Side-chain changes in a minibinder against a death domain-containing protein

The binder covered a mostly helical surface of a death domain-containing protein from Macrostomum lignano, where a patch of methionine, leucine and valine side chains lay among lysines and glutamates. All structures, and all judgments of whether a change helped or hurt binding, were computed rather than measured.

Target sequence: MESQTEQPEEQKEARVLTETSLLNLGKAVKQGDMKLYMLLNIPTVEIVRQKVRNEEFKMPEYGAAQKLLLYWKKMRKGAKENDIIRDLDNALRESGQEEIADIVSDRNRIDQEIVPELFVSA

Starting binder, 64 residues: VSREDLTPEQERGLRRYTRRLREVAGEVSRIQARRTGRTVEEEFERALARIRAAVPASFDDVLQ

Here is the predicted structure of the unmutated complex.
Amino acid sequence: MESQTEQPEEQKEARVLTETSLLNLGKAVKQGDMKLYMLLNIPTVEIVRQKVRNEEFKMPEYGAAQKLLLYWKKMRKGAKENDIIRDLDNALRESGQEEIADIVSDRNRIDQEIVPELFVSA
Amino acid sequence: VSREDLTPEQERGLRRYTRRLREVAGEVSRIQARRTGRTVEEEFERALARIRAAVPASFDDVLQ
């Protein structure tokens, strides 16, 4: 006798945390050091695995960054999105990438994805 | 490929990245000490333990 409308919890994924956003971010972050990933608490074995595999398969350097950020997103499944975003912002700033952190913060404030045009390719 | 069955090229690459991780661990430890309240030495030893757990025991010379 009654409609079974779920309490719709449209748990919107923050736009800066979508796979598209993290792939674009991965292309933009500083390549060649591992400080960002250690500050994000990505397991050391995973950091090493992706760097070695990326070199073995002659992939662009940003390929490891992309895979590590997606791994990190999976690690944080279930955490509060504001905490995830704060941790990403802190890790970017503490790894010396304040300009990128500002871009992420600005995109989050307006609830938009991170897109390639936001970065001046180095 | 399992970590125990490394080709010479894989072993060389992994040793290089292990050395880089040790170098970066110093910087990370100073940051983590501010976050956690532990001393820099305590955070560095914790970072080294994580690296040691991730690499073959034969790489301990790289971590010295």
């Amino acid at each position: 006798m009654e409609s079974q409308t779920e309490q719709p919890e449209e748990q919107k994924e923050a736009r800066v945390l979508t796979e598209t956003s993290l792939l674009n971010l991965g292309k933009a972050v500083k390549q060649g050091d591992m400080k960002l990933y250690m500050l994000l608490n990505i397991p050391t074995v995973e950091i090493v695995r992706q760097k070695v595999r990326n070199e073995e398969f002659k992939m662009p350097e940003y390929g490891a960054a992309q895979k590590l950020l997606l791994y990190w997103k999976k690690m944080r499944k279930g955490a509060k999105e504001n905490d995830i975003i704060r941790d990403l912002d802190n890790a970017l700033r503490e790894s010396g990438q304040e300009e990128i952190a500002d871009i992420v913060s600005d995109r989050n404030r307006i609830d938009q994805e991170i897109v390639p045009e936001l970065f001046v390719s180095a | 490929v399992s970590r125990e069955d490394l080709t010479p090229e894989q072993e060389r690459g992994l040793r290089r990245y292990t050395r880089r991780l040790r170098e970066v661990a110093g910087e990370v430890s100073r940051i983590q000490a501010r976050r956690t309240g532990r001393t820099v030495e305590e955070e560095f030893e914790r970072a080294l333990a994580r690296i040691r757990a991730a690499v073959p025991a034969s790489f301990d010379d790289v971590l010295q």

The binder's first helix made most of the contacts. Its Y17, L21, V24, V28 and I31 formed a ridge lying across target M34, M38, L39 and their neighbours. Around that ridge, binder R16 paired with target E55, binder E27 with target K35, and binder R34 and R35 with target E94. The second helix met target T44 and V45.

Carrying A to V at position 54, the binder was predicted to hold the target about as well as the starting design did. In the second helix, alanine had rested against target T44 and V45, whereas valine met only V45. Binder Y17 exchanged packing against target V52 for E55, and binder R20 lost its hydrogen bond to the backbone of target G32. The change was not kept.

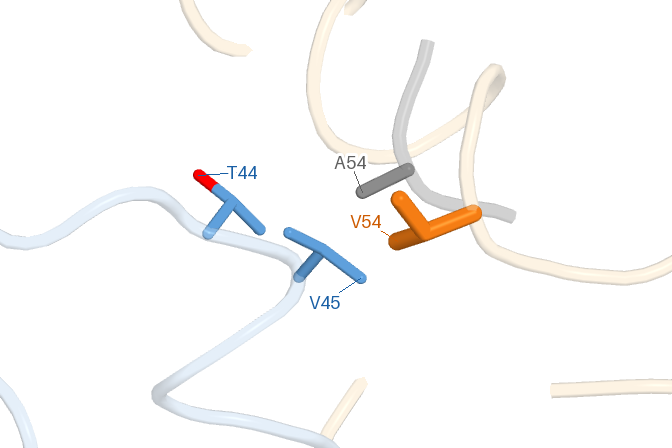
A to V at position 54 beside target T44 and V45, with the old side chain gray, the new one orange and target residues blue. In every panel, a dashed line is a polar contact in that particular model; the description keeps to bonds found in a majority of the models.

Versus the best design so far, still the start, the variant with R to M at position 50 was predicted to be the weaker binder. This second-helix arginine had only grazed target T44, and the variant could not be placed reliably on the target, so the contacts did not explain the loss.

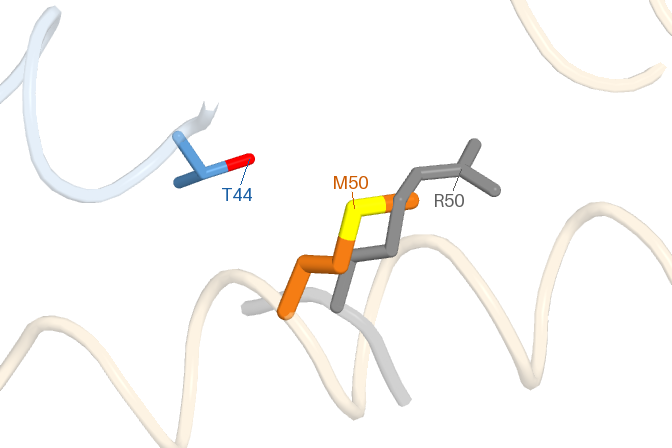
R to M at position 50, with target T44.

With V to M at position 28 and I to H at position 31, predicted binding came out far weaker. Binder V28 had nestled among target K35, M38 and L39, and binder I31 against target L39 and E94. No dependable model of the complex emerged. A longer chain and a polar ring may have fitted this part of the first helix's ridge poorly, but their effects could not be separated.

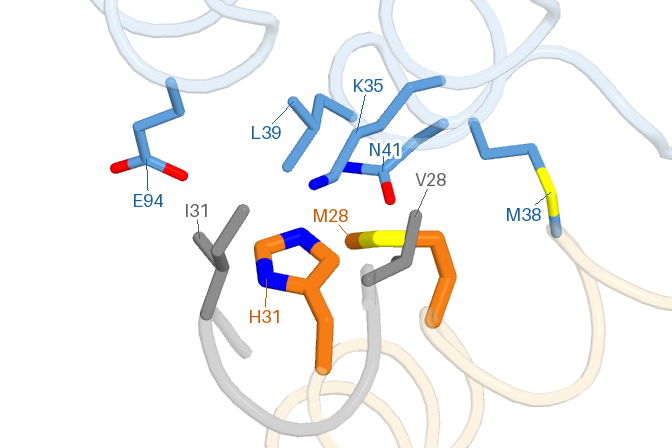
V to M at position 28 and I to H at position 31, with target K35, M38, L39, N41 and E94.

The variant with L to P at position 14 and I to V at position 31 was classed as greatly reducing predicted affinity. Binder L14 had touched target V48, and the new binding arrangement was uncertain. Proline lacks the backbone hydrogen that helices use for bonding, while valine offers less reach toward target L39 and E94. Either could have contributed.

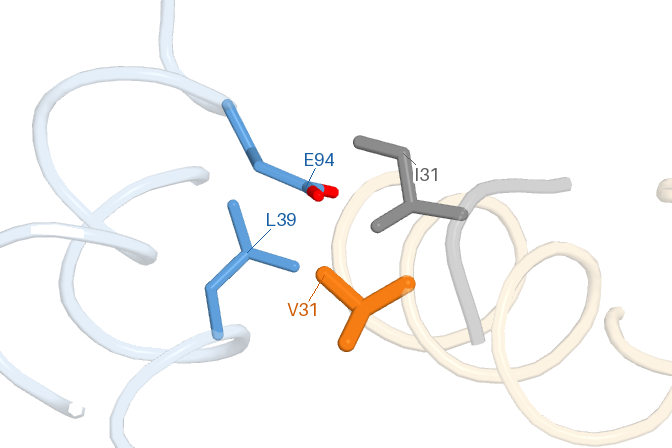
I to V at position 31, with target L39 and E94, the variant laid onto the earlier design's pose.

Carrying V to E at position 28, the binder formed a far weaker modelled interaction than the best design so far. Its position on the target was unresolved, but valine had sat against target M38 and L39, where shielding a charge from water would probably be costly. The nearby positive charge of target K35 apparently did not compensate.

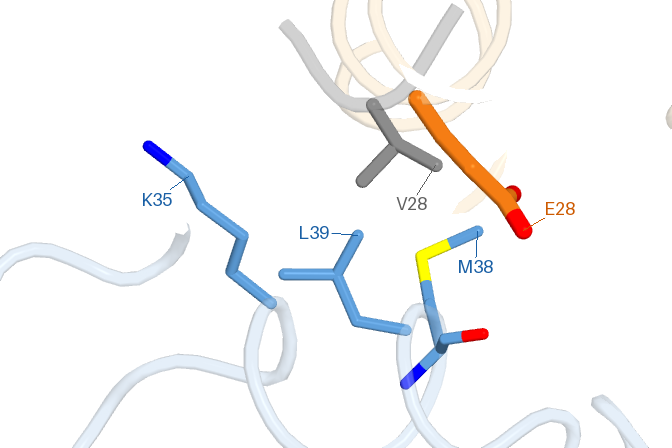
V to E at position 28, with target K35, M38 and L39.

Versus the best design so far, the variant with R to T at position 50 and A to S at position 54 was expected to bind about equally well. Threonine skimmed target T44 as arginine had, and serine preserved alanine's contacts with target T44 and V45. Binder Y17 added packing against target V48 and E55, while binder R20 lost its bond to target G32. Neither change was carried forward.

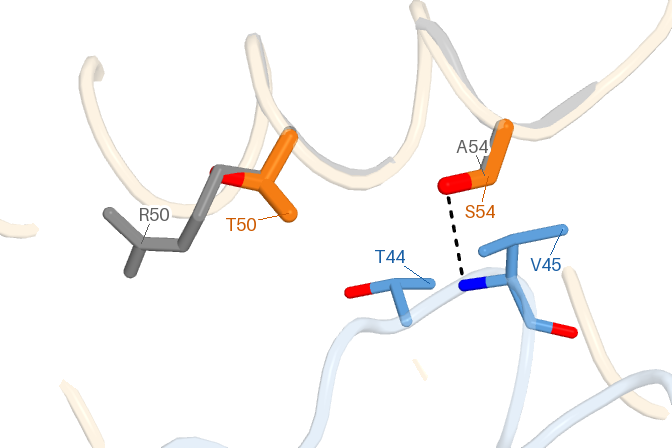
A to S at position 54 and R to T at position 50, with target T44 and V45.

With Y to K at position 17, computed binding came out far weaker. The tyrosine had lain against target M34, K51 and V52 while hydrogen-bonding to target E55. The variant had no trustworthy placement. Lysine could in principle pair with the glutamate, but it probably could not replace the broad ring, and it would bring like charge near target K51.

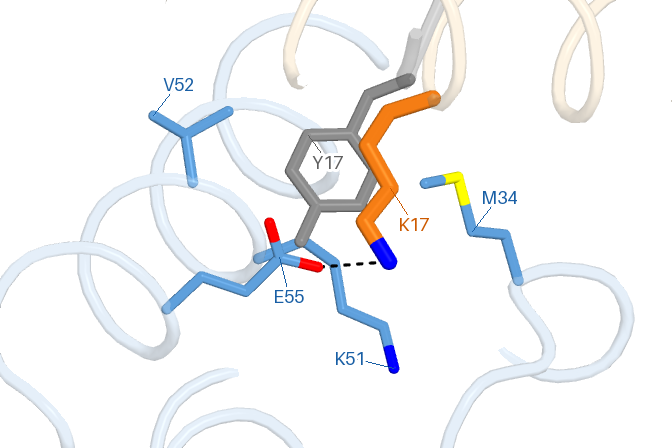
Y to K at position 17, with target M34, K51, V52 and E55.

The pairing of R to Y at position 20 with R to D at position 35 was predicted to be affinity-reducing. In the first helix, binder R20 had bonded to the backbone of target G32, and binder R35 had formed a salt bridge with target E94. The new contacts could not be established. Aspartate might repel that glutamate, though the tyrosine could also have been responsible.

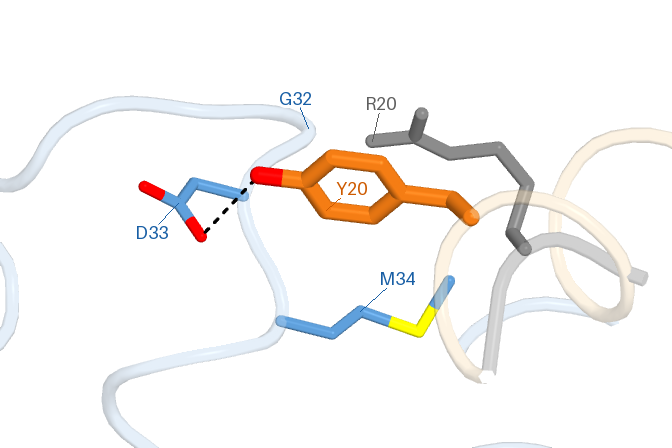
R to Y at position 20, with target G32, D33 and M34.

Carrying R to E at position 50, the binder was predicted to interact far more weakly, and no reliable complex was obtained. Arginine's marginal contact with target T44 did not account for this. Charge reversal may have mattered against an acid-rich target, although the earlier threonine variant suggested that a positive charge here was not essential.

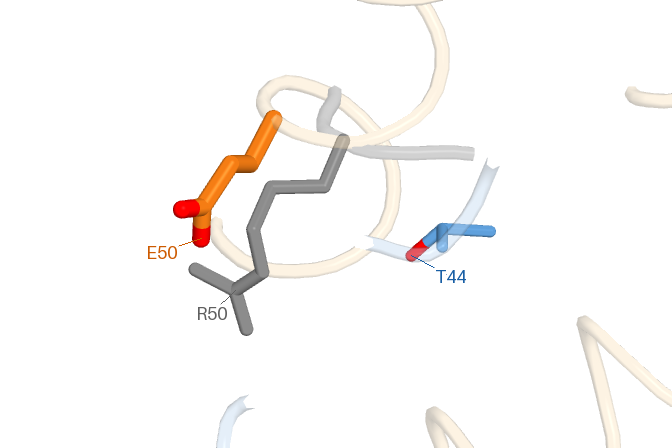
R to E at position 50, with target T44, the variant laid onto the earlier design's pose.

Versus the starting design, the variant with Q to R at position 32 was predicted to be a much stronger binder. Glutamine, late in the first helix, had scarcely reached target L39 and N41. Arginine made a hydrogen bond to the backbone of target M38, probably because its longer side chain could bring a donor to the carbonyl oxygen. This became the best design so far, and later variants retained R32.

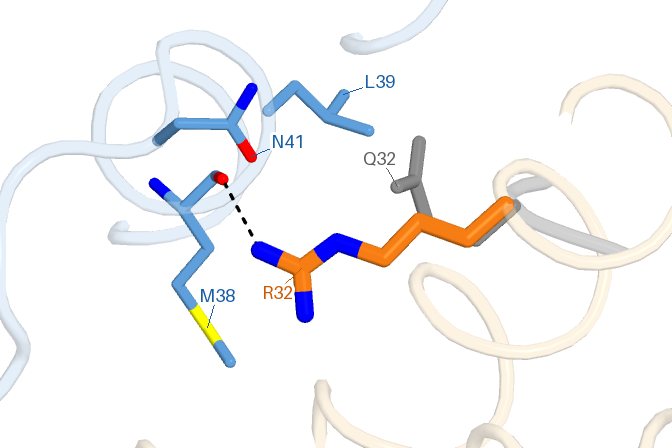
Q to R at position 32, with target M38, L39 and N41.

With R to N at position 35 and I to N at position 51, predicted binding came out about equal to that of the new best design. At position 35, a hydrogen bond replaced the salt bridge to target E94. In the second helix, N51 packed against target T44 and bonded to its side chain and backbone, where isoleucine had made little contact. Binder Y17 and L21 gained packing, while binder L14, I31 and A54 lost some. Gains and losses may have cancelled, and the pair was not kept.

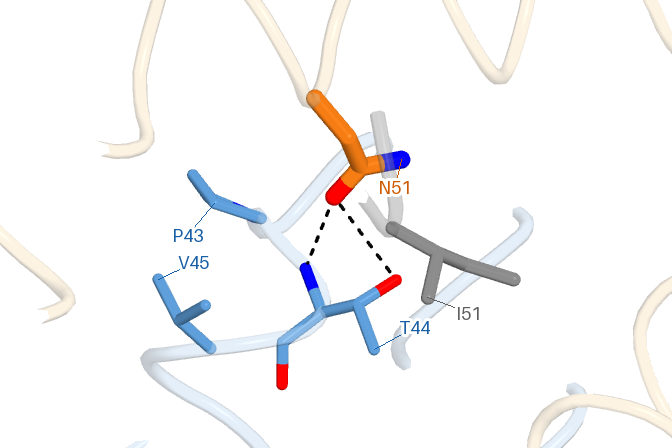
I to N at position 51, with target P43, T44 and V45, the old binder laid onto the new pose.

The change of A to I at position 54 was classed as sharply lowering computed affinity. Isoleucine still met target T44 and V45, and binder L21 even gained contact with target T44 and V48, so the contacts offered no clear cause. Since valine and serine had been tolerated in earlier variants, isoleucine may have exceeded the comfortable size for this spot.

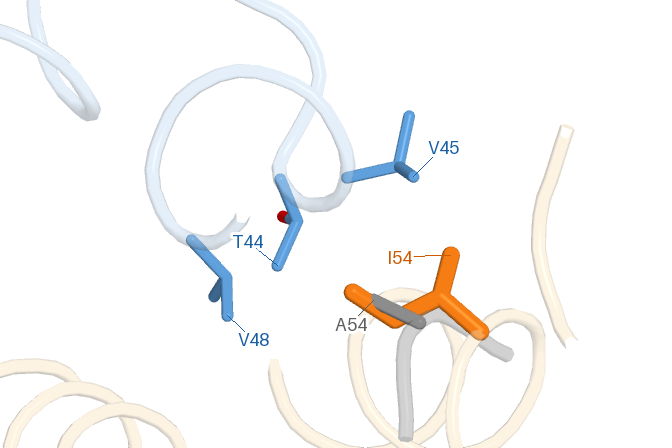
A to I at position 54, with target T44, V45 and V48.

Carrying E to M at position 27 and R to M at position 35, the binder had a far weaker predicted interaction than the best design so far. The original residues had formed salt bridges with target K35 and E94, respectively, which uncharged methionine cannot do. Losing both was a plausible cause, but the variant's structure on the target was too uncertain to confirm it.

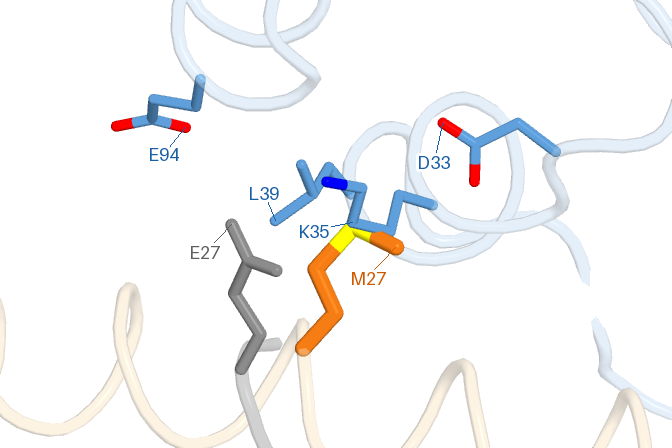
E to M at position 27, with target D33, K35, L39 and E94, the variant laid onto the earlier design's pose.

Versus the best design so far, the variant with only E to V at position 27 was expected to be the weaker binder. Valine kept glutamate's packing against target K35 but gave up the salt bridge. The lost charge pairing, with nothing gained elsewhere, may explain the decline.

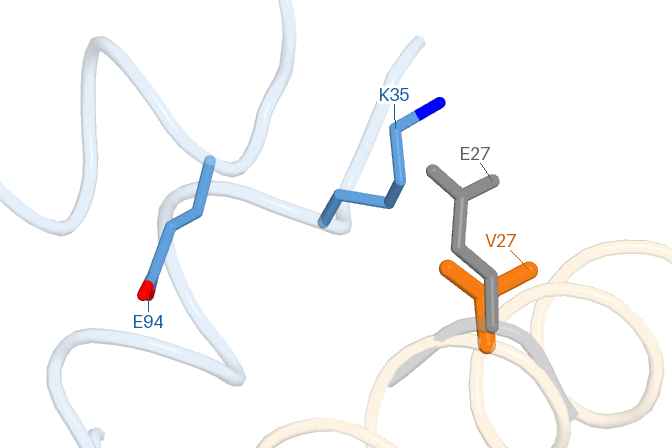
E to V at position 27, with target K35 and E94.

With R to T at position 20, modelled binding came out weaker. In the best design so far, arginine only brushed target G32 and M34, whereas threonine packed against M34. The closer contact therefore did not explain the result. One possibility was that threonine, which branches next to the backbone, suited the first helix less well.

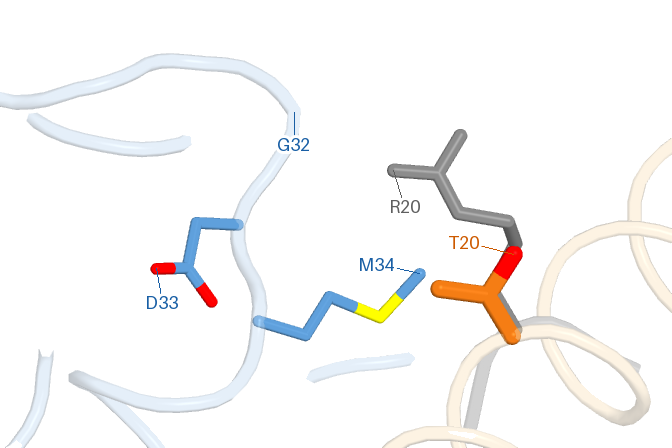
R to T at position 20, with target G32, D33 and M34.

The change of V to A at position 24 was predicted to be affinity-enhancing. Valine had leaned on target M38, while alanine settled against target M34. Binder L21 gained contact with target T44, and binder Q10 stopped packing against target E56. Alanine favors helices, and its small size may have let the ridge seat more comfortably. This variant, with A24 and R32, became the best design so far.

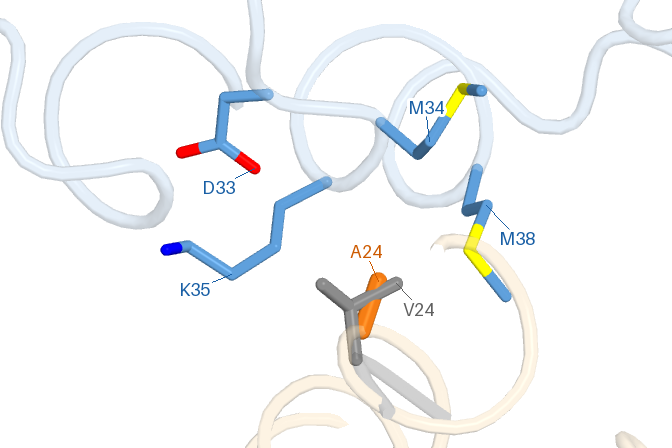
V to A at position 24, with target D33, M34, K35 and M38.

Carrying I to Q at position 31, the binder was predicted to hold the target far more weakly than that design. Isoleucine had spanned target L39 and E94, but glutamine kept only E94. Although binder A24 gained contact with target K35, the loss of nonpolar packing against the leucine probably mattered more.

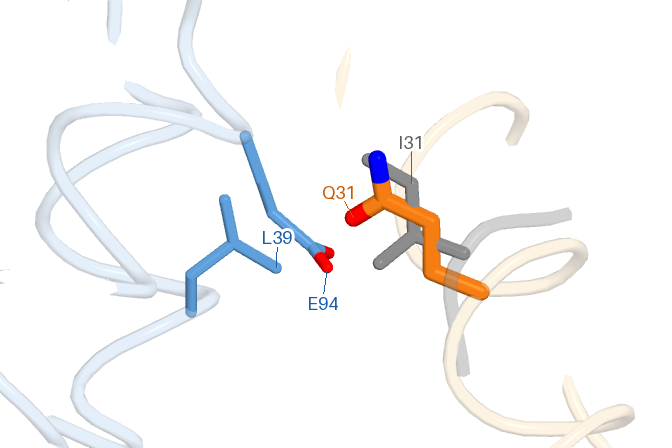
I to Q at position 31, with target L39 and E94.

Versus the best design so far, the variant with G to R at position 13 and E to P at position 27 was predicted to be the stronger binder. Both sites lay in the first helix. Arginine packed against target E55, which glycine had hardly approached. Proline stayed against target K35 without the salt bridge, and binder A24 also gained contact with that lysine. Replacing flexible glycine may have offset the usual cost of proline in a helix, but neither change was tested alone. Both were kept.

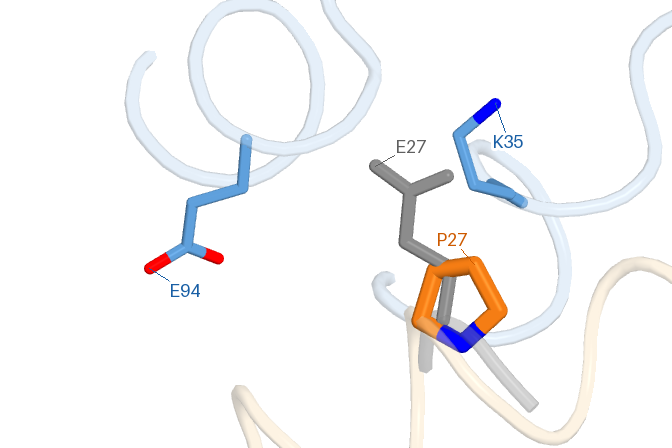
E to P at position 27, with target K35 and E94.

That variant was the best overall and was predicted to bind far better than the start. It carried G to R at position 13, V to A at position 24, E to P at position 27 and Q to R at position 32, and its interface was modelled with confidence.

Final binder: VSREDLTPEQERRLRRYTRRLREAAGPVSRIRARRTGRTVEEEFERALARIRAAVPASFDDVLQ

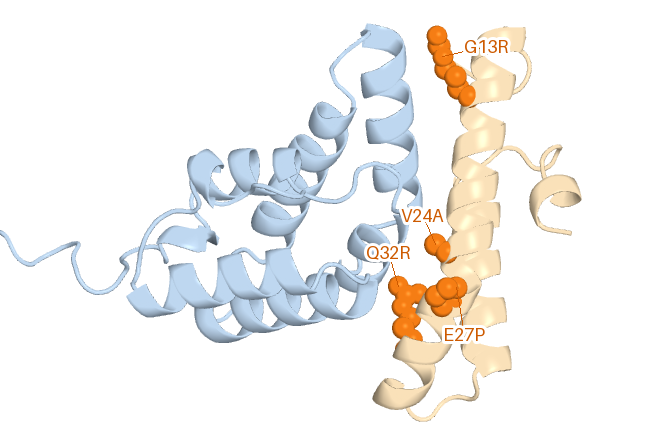
The whole final complex, with the target pale blue, the binder pale orange and side chains that differ from the start as orange spheres.

For this target, the predictions favored a helix presenting a largely nonpolar ridge to target M34, M38 and L39. On the binder, that meant tyrosine at position 17 for both packing and a hydrogen bond, leucine at 21, a small alanine at 24, and branched hydrophobic residues at 28 and 31. In the second helix, a small side chain at 54 was enough to cover target T44 and V45.

Around the ridge, the predictions favored arginine. In the final model, binder R32 bonded to target N41 and the backbone of target M38, binder R16 and R35 formed salt bridges with target E55 and E94, and binder R13 and R20 lay against target E55 and M34, respectively. At position 27, glutamate fared better than valine, while proline was supported only in company with binder R13.

The predictions argued against lysine at binder position 17, threonine at 20, glutamate at 28, glutamine at 31 and isoleucine at 54. They also disfavored methionine and especially glutamate at 50, so even a position with little direct contact could not be assumed free to change.